# A nanobody against an anti-sigma factor antagonist

A valine at the end of a helix, offering both a nonpolar side chain and an accessible backbone, marks this site on the anti-sigma factor antagonist of Actinoplanes aureus.

Target sequence: MPAGIGATAIATVTEDRSDVAVLHLRGELDADTAPQLQATLSQLLERPVPRIVVDLTALKFCDSVGLSALITSRQVILARGGWLRLAGANPFLAALLDTVGLSTYFPTFPSVAAALDA

Starting nanobody: QVQLQESGGGLVQPGGSLRLSCAASGRTSGFDFASWFRQAPGKEREFVAVALVGDDLLFYADSVQGRFTVSRDDAKNTVYLQMNSLKPEDTAVYYCAIIKMRSRGTYSSYWGQGTQVTVSA

All structures here are computed, and each effect reflects a model's assessment of the interface, not a measurement. Numbering is sequential along each chain, with no antibody scheme. Substituted positions always belong to the binder, and the residues they touch to the target. Each mutant is built on the parent, the best design so far.

## CDR1 and CDR3 around target V100 and F61

A mutant carries F to P at position 33, S to E at 35, M to F at 101 and R to A at 104. In CDR1, F33 touches target S64, L67 and V100, and S35 hydrogen-bonds to the V100 backbone. In CDR3, M101 meets target F61 and L96, and R104 forms salt bridges with E28 and D30. Does the mutant outperform the parent?

Prediction: No, it falls far short. It cannot be placed reliably on the target, so contacts offer no explanation.

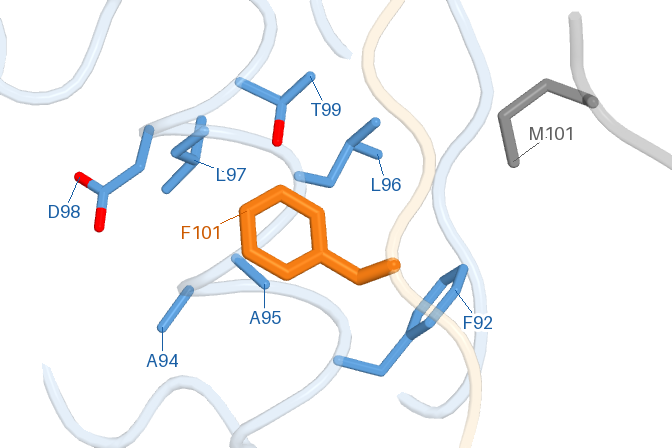
M to F at position 101, overlaid on the parent's pose, with the old side chain gray, the new one orange and target residues including F92 and L96 blue. In every panel, a dashed line is a polar contact in that particular model; the text goes by what most predictions agree on, which may be fewer bonds.

Consider S to F at position 35, F to M at 59, R to F at 104 and G to N at 105. S35 bonds to target V100, F59 in CDR2 rests on Y105, R104 pairs with E28 and D30, and G105 grazes F61 and F92. What is the expected effect on binding?

Prediction: Unfavourable. The pose shifts, with F35 on target V100 and L102, M59 reaching I71 and Q75, F104 bonding to the C62 backbone and N105 to N90. These gains apparently fail to repay the loss of the original arrangement.

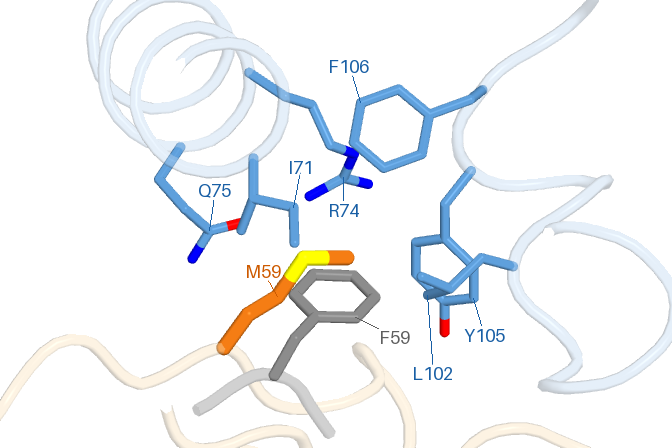
F to M at position 59, with target I71, R74, Q75, L102 and Y105.

Take L to I at position 52 and M to I at 101. L52 lies along target S64, L67, S68 and I71, and M101 touches F61 and L96. Which is predicted to bind more tightly, mutant or parent?

Prediction: The mutant, which becomes the parent. I52 keeps only target S64, I101 meets F61 and D63, and binder Y107 settles against A95. Stiffer, beta-branched side chains may suit these positions, though neither substitution can be credited alone.

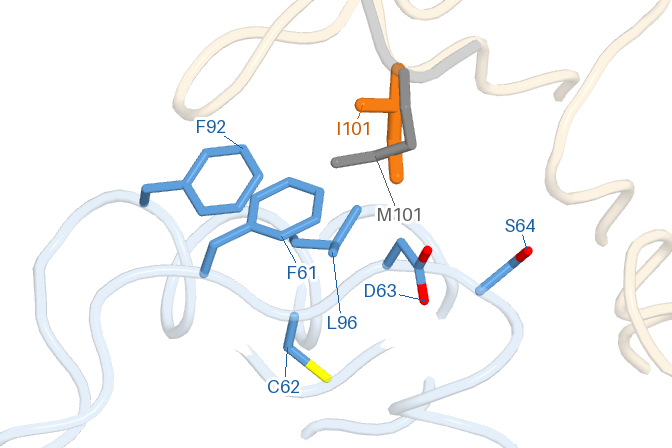
M to I at position 101, with target F61, D63, F92 and L96.

## The flanks at target E28 and Y105

A mutant has G to Q at position 54 and R to Q at 104. G54 skims target S64, while R104 touches F61 and pairs with E28 and D30. Does it outperform the parent?

Prediction: No, they are on par, and the parent stays. Q54 reaches target V65, and Q104 finds no lasting partner. The salt bridges may be worth little, or gains elsewhere may offset their loss.

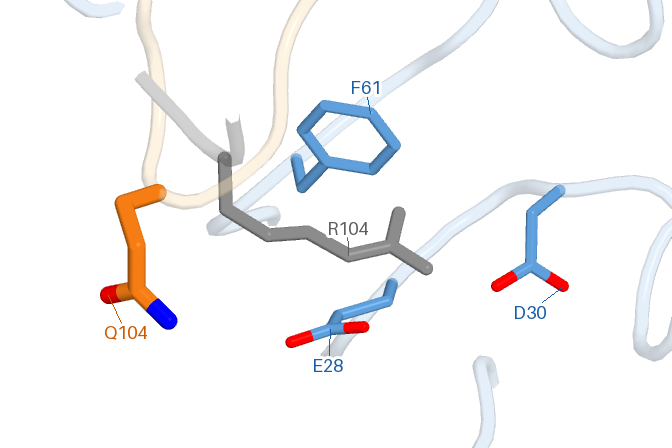
R to Q at position 104, with target E28, D30 and F61.

Consider F to Y at position 59 and G to L at 105. F59 lies against target L102 and Y105, and G105 brushes F61 and F92. How does modelled binding respond?

Prediction: It is essentially unaltered, and the parent is kept. Y59 still touches target Y105, while L105 only grazes F92. Tyrosine preserves the six-membered ring, which probably makes it tolerable.

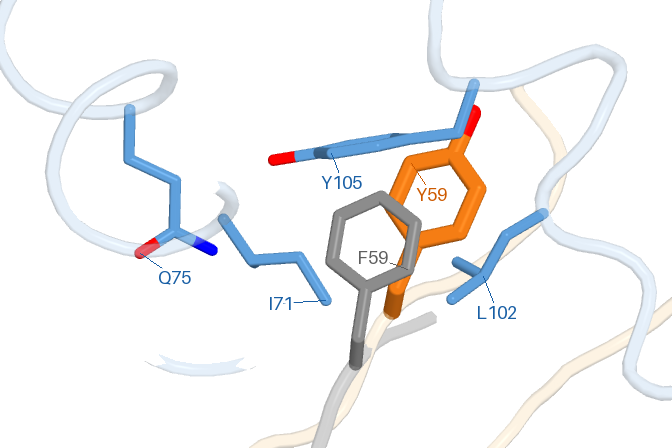
F to Y at position 59, with target I71, Q75, L102 and Y105.

Take S to Y at position 35 and R to V at 104. S35 bonds to the target's V100 backbone, and R104 engages E28, D30 and F61. Which design is expected to bind more tightly?

Prediction: The parent. Y35 presses on target T99 and V100 without the hydrogen bond, and V104 touches K60 and F61. Binder I99 loses V100 and binder F37 loses G101, suggesting that the large ring displaces its neighbours.

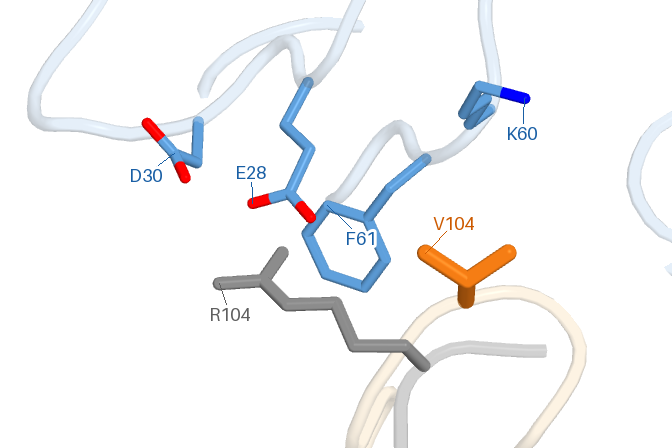
R to V at position 104, with target E28, D30, K60 and F61.

A mutant combines D to A at position 32 with F to W at 59. D32 lightly touches target S64, and F59 meets L102 and Y105. Does it beat the parent?

Prediction: No, it underperforms. A32 has no stable contact. W59 touches target I71 and Y105 and bonds to the V100 backbone, while binder S35 switches to T99. The larger indole may push the interface out of register.

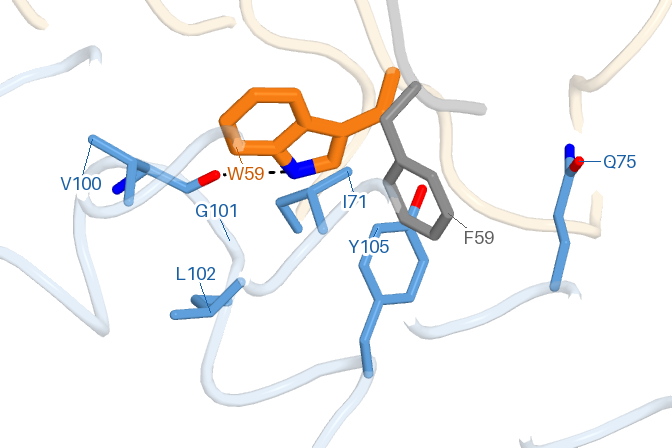
F to W at position 59, with target I71, V100, L102 and Y105.

## The helices bearing target S68 and T99

Consider D to N at position 55 and Y to V at 107. D55 rests on target S68, while Y107 covers F92, A95, L96 and T99, hydrogen-bonding to T99 and the A95 backbone. What is the computed effect on binding?

Prediction: Favourable, and both substitutions carry forward. N55 hydrogen-bonds to target S68, and V107 retains F92, L96 and T99. The tyrosine's hydrogen bonds look dispensable, and a neutral amide may be easier to bury than aspartate.

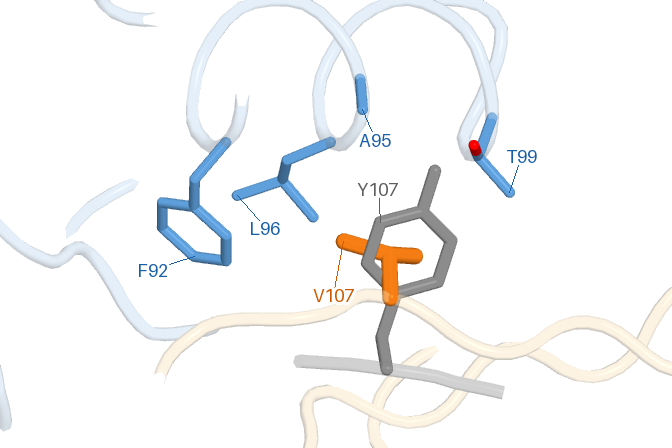
Y to V at position 107, with target F92, A95, L96 and T99.

Take F to L at position 33 and L to I at 57. F33 spans target S64, L67, L96 and V100, and L57 lies along S68, I71 and T72. Which design has the tighter predicted binding?

Prediction: The parent. L33 keeps only target S64 and V100, I57 keeps only S68, and binder N55 loses its hydrogen bond. Both replacements are hydrophobic, so reach and shape are the likely problem.

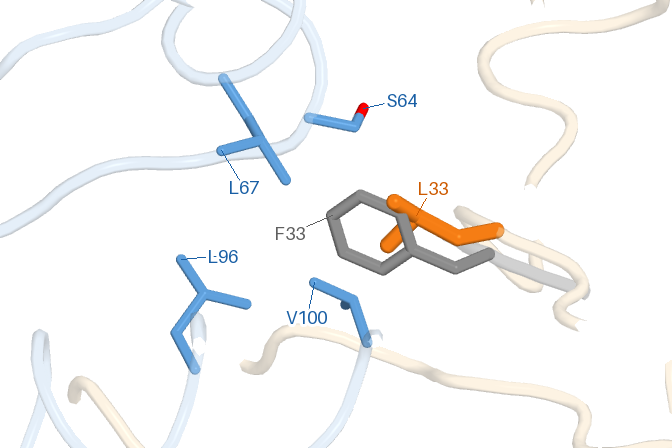
F to L at position 33, with target S64, L67, L96 and V100.

A mutant carries G to T at position 105 and S to R at 109. G105 skims target F61 and F92, and S109 scarcely reaches T99. Does it outperform the parent?

Prediction: Yes, and it takes the parent's place. R109 lies against target T99 and bonds to its backbone, while T105 merely brushes F92. Binder D62 gains a backbone hydrogen bond with target Y105, although binder S35 loses its bond to V100. Arginine's reach plausibly helps, but it is not tested alone.

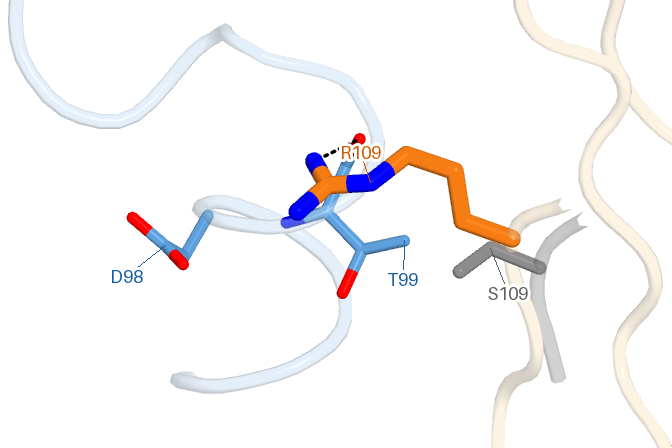
S to R at position 109, with target D98 and T99.

## The surface around target S64

Consider D to W at position 32 and S to G at 35. D32 grazes target S64, and S35 now just skims V100. How is binding expected to change?

Prediction: It suffers greatly. W32 covers target F61, D63 and S64, but G35 has no lasting contact, and binder F33, F37 and F47 lose L96, G101 and L102 respectively. Contact at the edge seems to come at the expense of central packing.

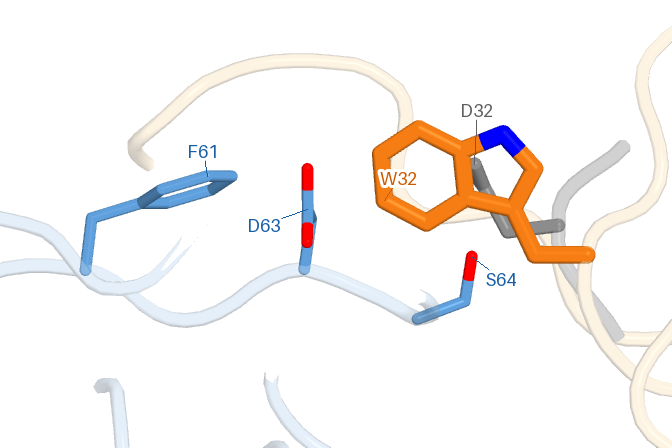
D to W at position 32, with target F61, D63 and S64.

Take D to T at position 32 and I to Y at 52. D32 brushes target S64, and I52 rests on S64 and S68. Which design binds more tightly in the model?

Prediction: The parent, by a wide margin. T32 touches target S64, Y52 keeps the isoleucine's partners, and binder D62 loses its bond to Y105. These modest changes do not explain so large a drop.

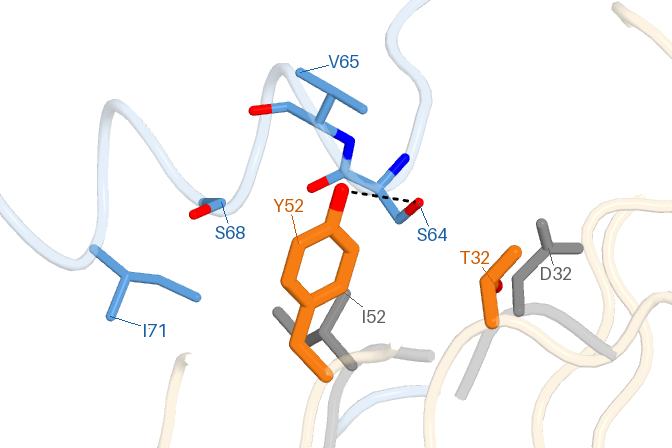
I to Y at position 52 and D to T at 32, with target S64, V65, S68 and I71.

## From target I71 across V100 to F61

A mutant has L to N at position 57 and R to M at 104. L57 touches target S68 and I71, while R104 pairs with E28 and lies on F61. Does it surpass the parent?

Prediction: No, it does worse. N57 hydrogen-bonds to target S68 and T72 but leaves I71, and M104 touches E28, K60 and F61 with no salt bridge. Since an earlier mutant tolerates losing R104, the lost nonpolar contact with I71 is a reasonable suspect.

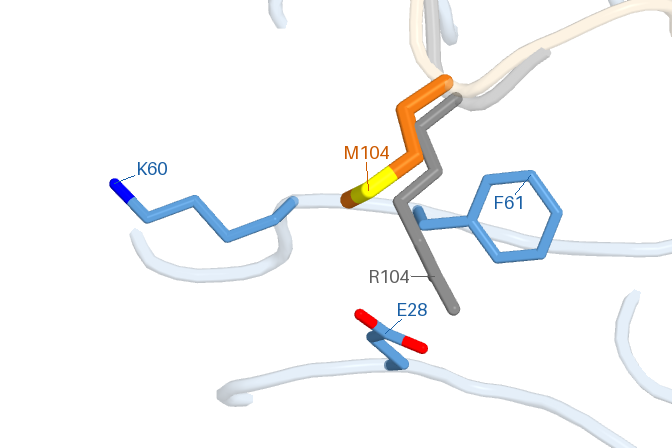
R to M at position 104, with target E28, K60 and F61.

Consider D to K at position 32 and F to L at 59. D32 skims target S64, and F59 sits among I71, Q75, L102 and Y105. What happens to predicted binding?

Prediction: It weakens. K32 meets target S64, L59 gives up Q75, and binder I52 leaves S64 and S68, although binder S35 regains its bond to V100. Leucine may fill the ring's space poorly, or lysine may disturb packing around S64.

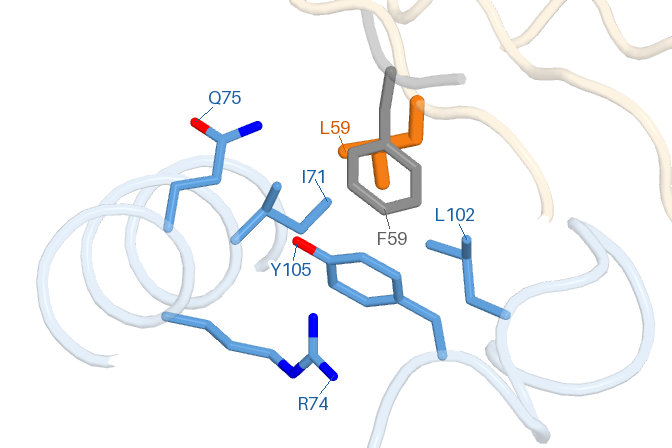
F to L at position 59, with target I71, Q75, L102 and Y105.

Take S to T at position 35 and I to L at 99. S35 lightly touches target V100, and I99 in CDR3 lies against T99 and V100. Which design is the tighter predicted binder?

Prediction: The parent, by far. T35 bonds to the target's V100 backbone, but L99 keeps only T99, and contacts with S68, A95 and Y105 thin out. The fit around V100 may be too close for even conservative substitutions.

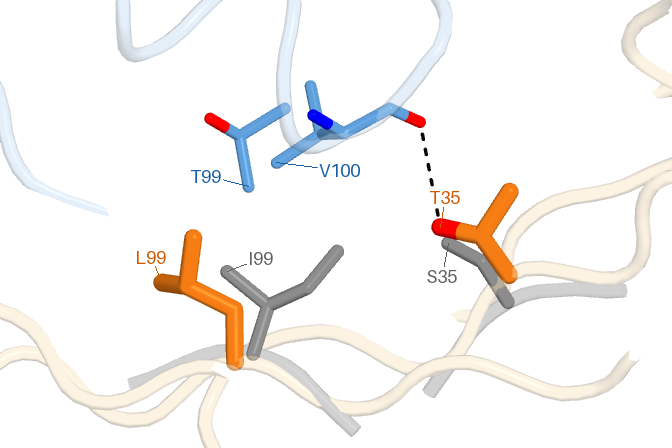
I to L at position 99 and S to T at 35, with target T99 and V100.

A mutant pairs S to I at position 35 with L to F at 57. S35 grazes target V100, and L57 rests on S68 and I71. Does it outperform the parent?

Prediction: No, it is far worse. I35 presses on target V100, and F57 reaches I71, L102 and Y105. Binder F33, F37 and F47 lose L96, G101 and L102 respectively, so the added bulk may pry these rings away.

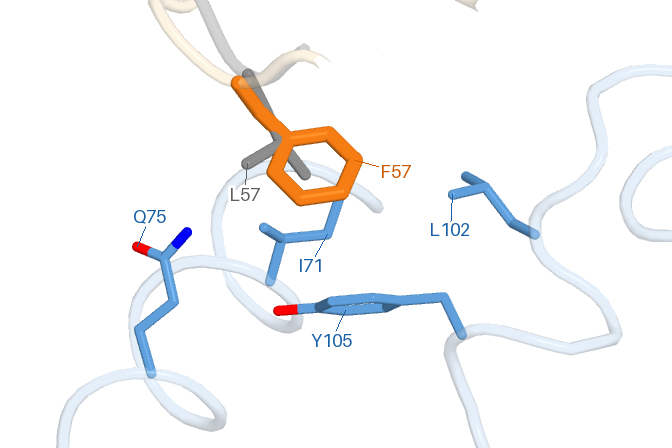
L to F at position 57, with the parent overlaid on the mutant's pose beside target I71, Q75, L102 and Y105.

## CDR2 and its neighbouring loops

Consider F to I at position 31, G to A at 54, D to G at 56 and T to S at 106. F31 and D56 have no regular target partner, G54 brushes S64, and T106 brushes F92. What is the expected effect on binding?

Prediction: Favourable, making this mutant the parent. A54 skims target S64 and V65, S106 still grazes F92, and I31 and G56 remain unengaged. The contacts do not explain the gain, though altered loop conformations might.

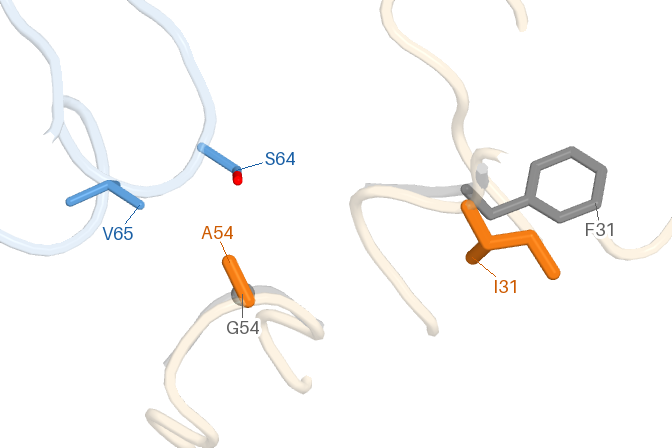
G to A at position 54 and F to I at 31, with target S64 and V65.

Take F to D at position 33, N to F at 55, F to I at 59 and R to K at 109. F33 spans target S64, L67, L96 and V100, and F59 meets I71, Q75, L102 and Y105. N55 bonds to target S68, and R109 to the T99 backbone. Which design is predicted to bind more tightly?

Prediction: The parent, by a large margin. D33 only hydrogen-bonds to target S64, and I59 keeps just I71 and Y105. F55 and K109 touch their old partners without hydrogen bonds. A charge replacing the central ring is probably costly, but the blame cannot be divided.

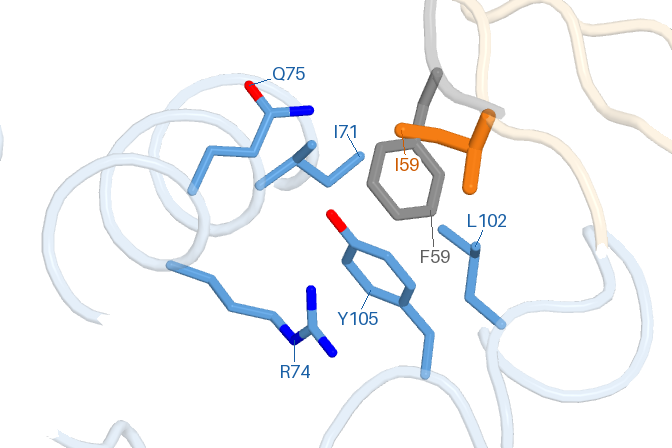
F to I at position 59, with target I71, Q75, L102 and Y105.

## The whole interface

The best design overall has a confidently modelled interface and is predicted to bind far better than the start. It carries I31, I52, A54, N55, G56, I101, T105, S106, V107 and R109.

Final nanobody: QVQLQESGGGLVQPGGSLRLSCAASGRTSGIDFASWFRQAPGKEREFVAVAIVANGLLFYADSVQGRFTVSRDDAKNTVYLQMNSLKPEDTAVYYCAIIKIRSRTSVSRYWGQGTQVTVSA

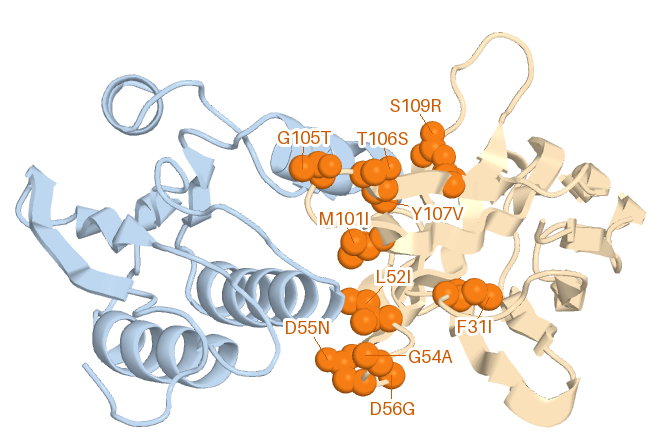
The final complex, with the target pale blue, the binder pale orange and side chains that differ from the start as orange spheres.

Because substitutions always arrive together, preferences at single positions are inferences. The predictions favour a closely fitted nonpolar centre, with binder F33 bridging target L67, L96 and V100, I99 against V100, and framework F37 and F47 over G101. Beside it, they favour leucine at position 57 against target I71, and phenylalanine or tyrosine at 59 against Y105.

Around that centre, they favour compact, branched side chains at binder positions 52, 101 and 107, asparagine at 55 bonding to target S68, and arginine at 109 reaching the T99 backbone. The salt bridges of binder R104 appear negotiable.

They disfavour shrinking the rings at binder positions 33 and 59, adding bulk at 52, 57 or 59, and trading central packing for new contacts at the edge. Every mutant that replaces binder D32 or S35 fares worse, so the predictions favour keeping both, however light their contacts look.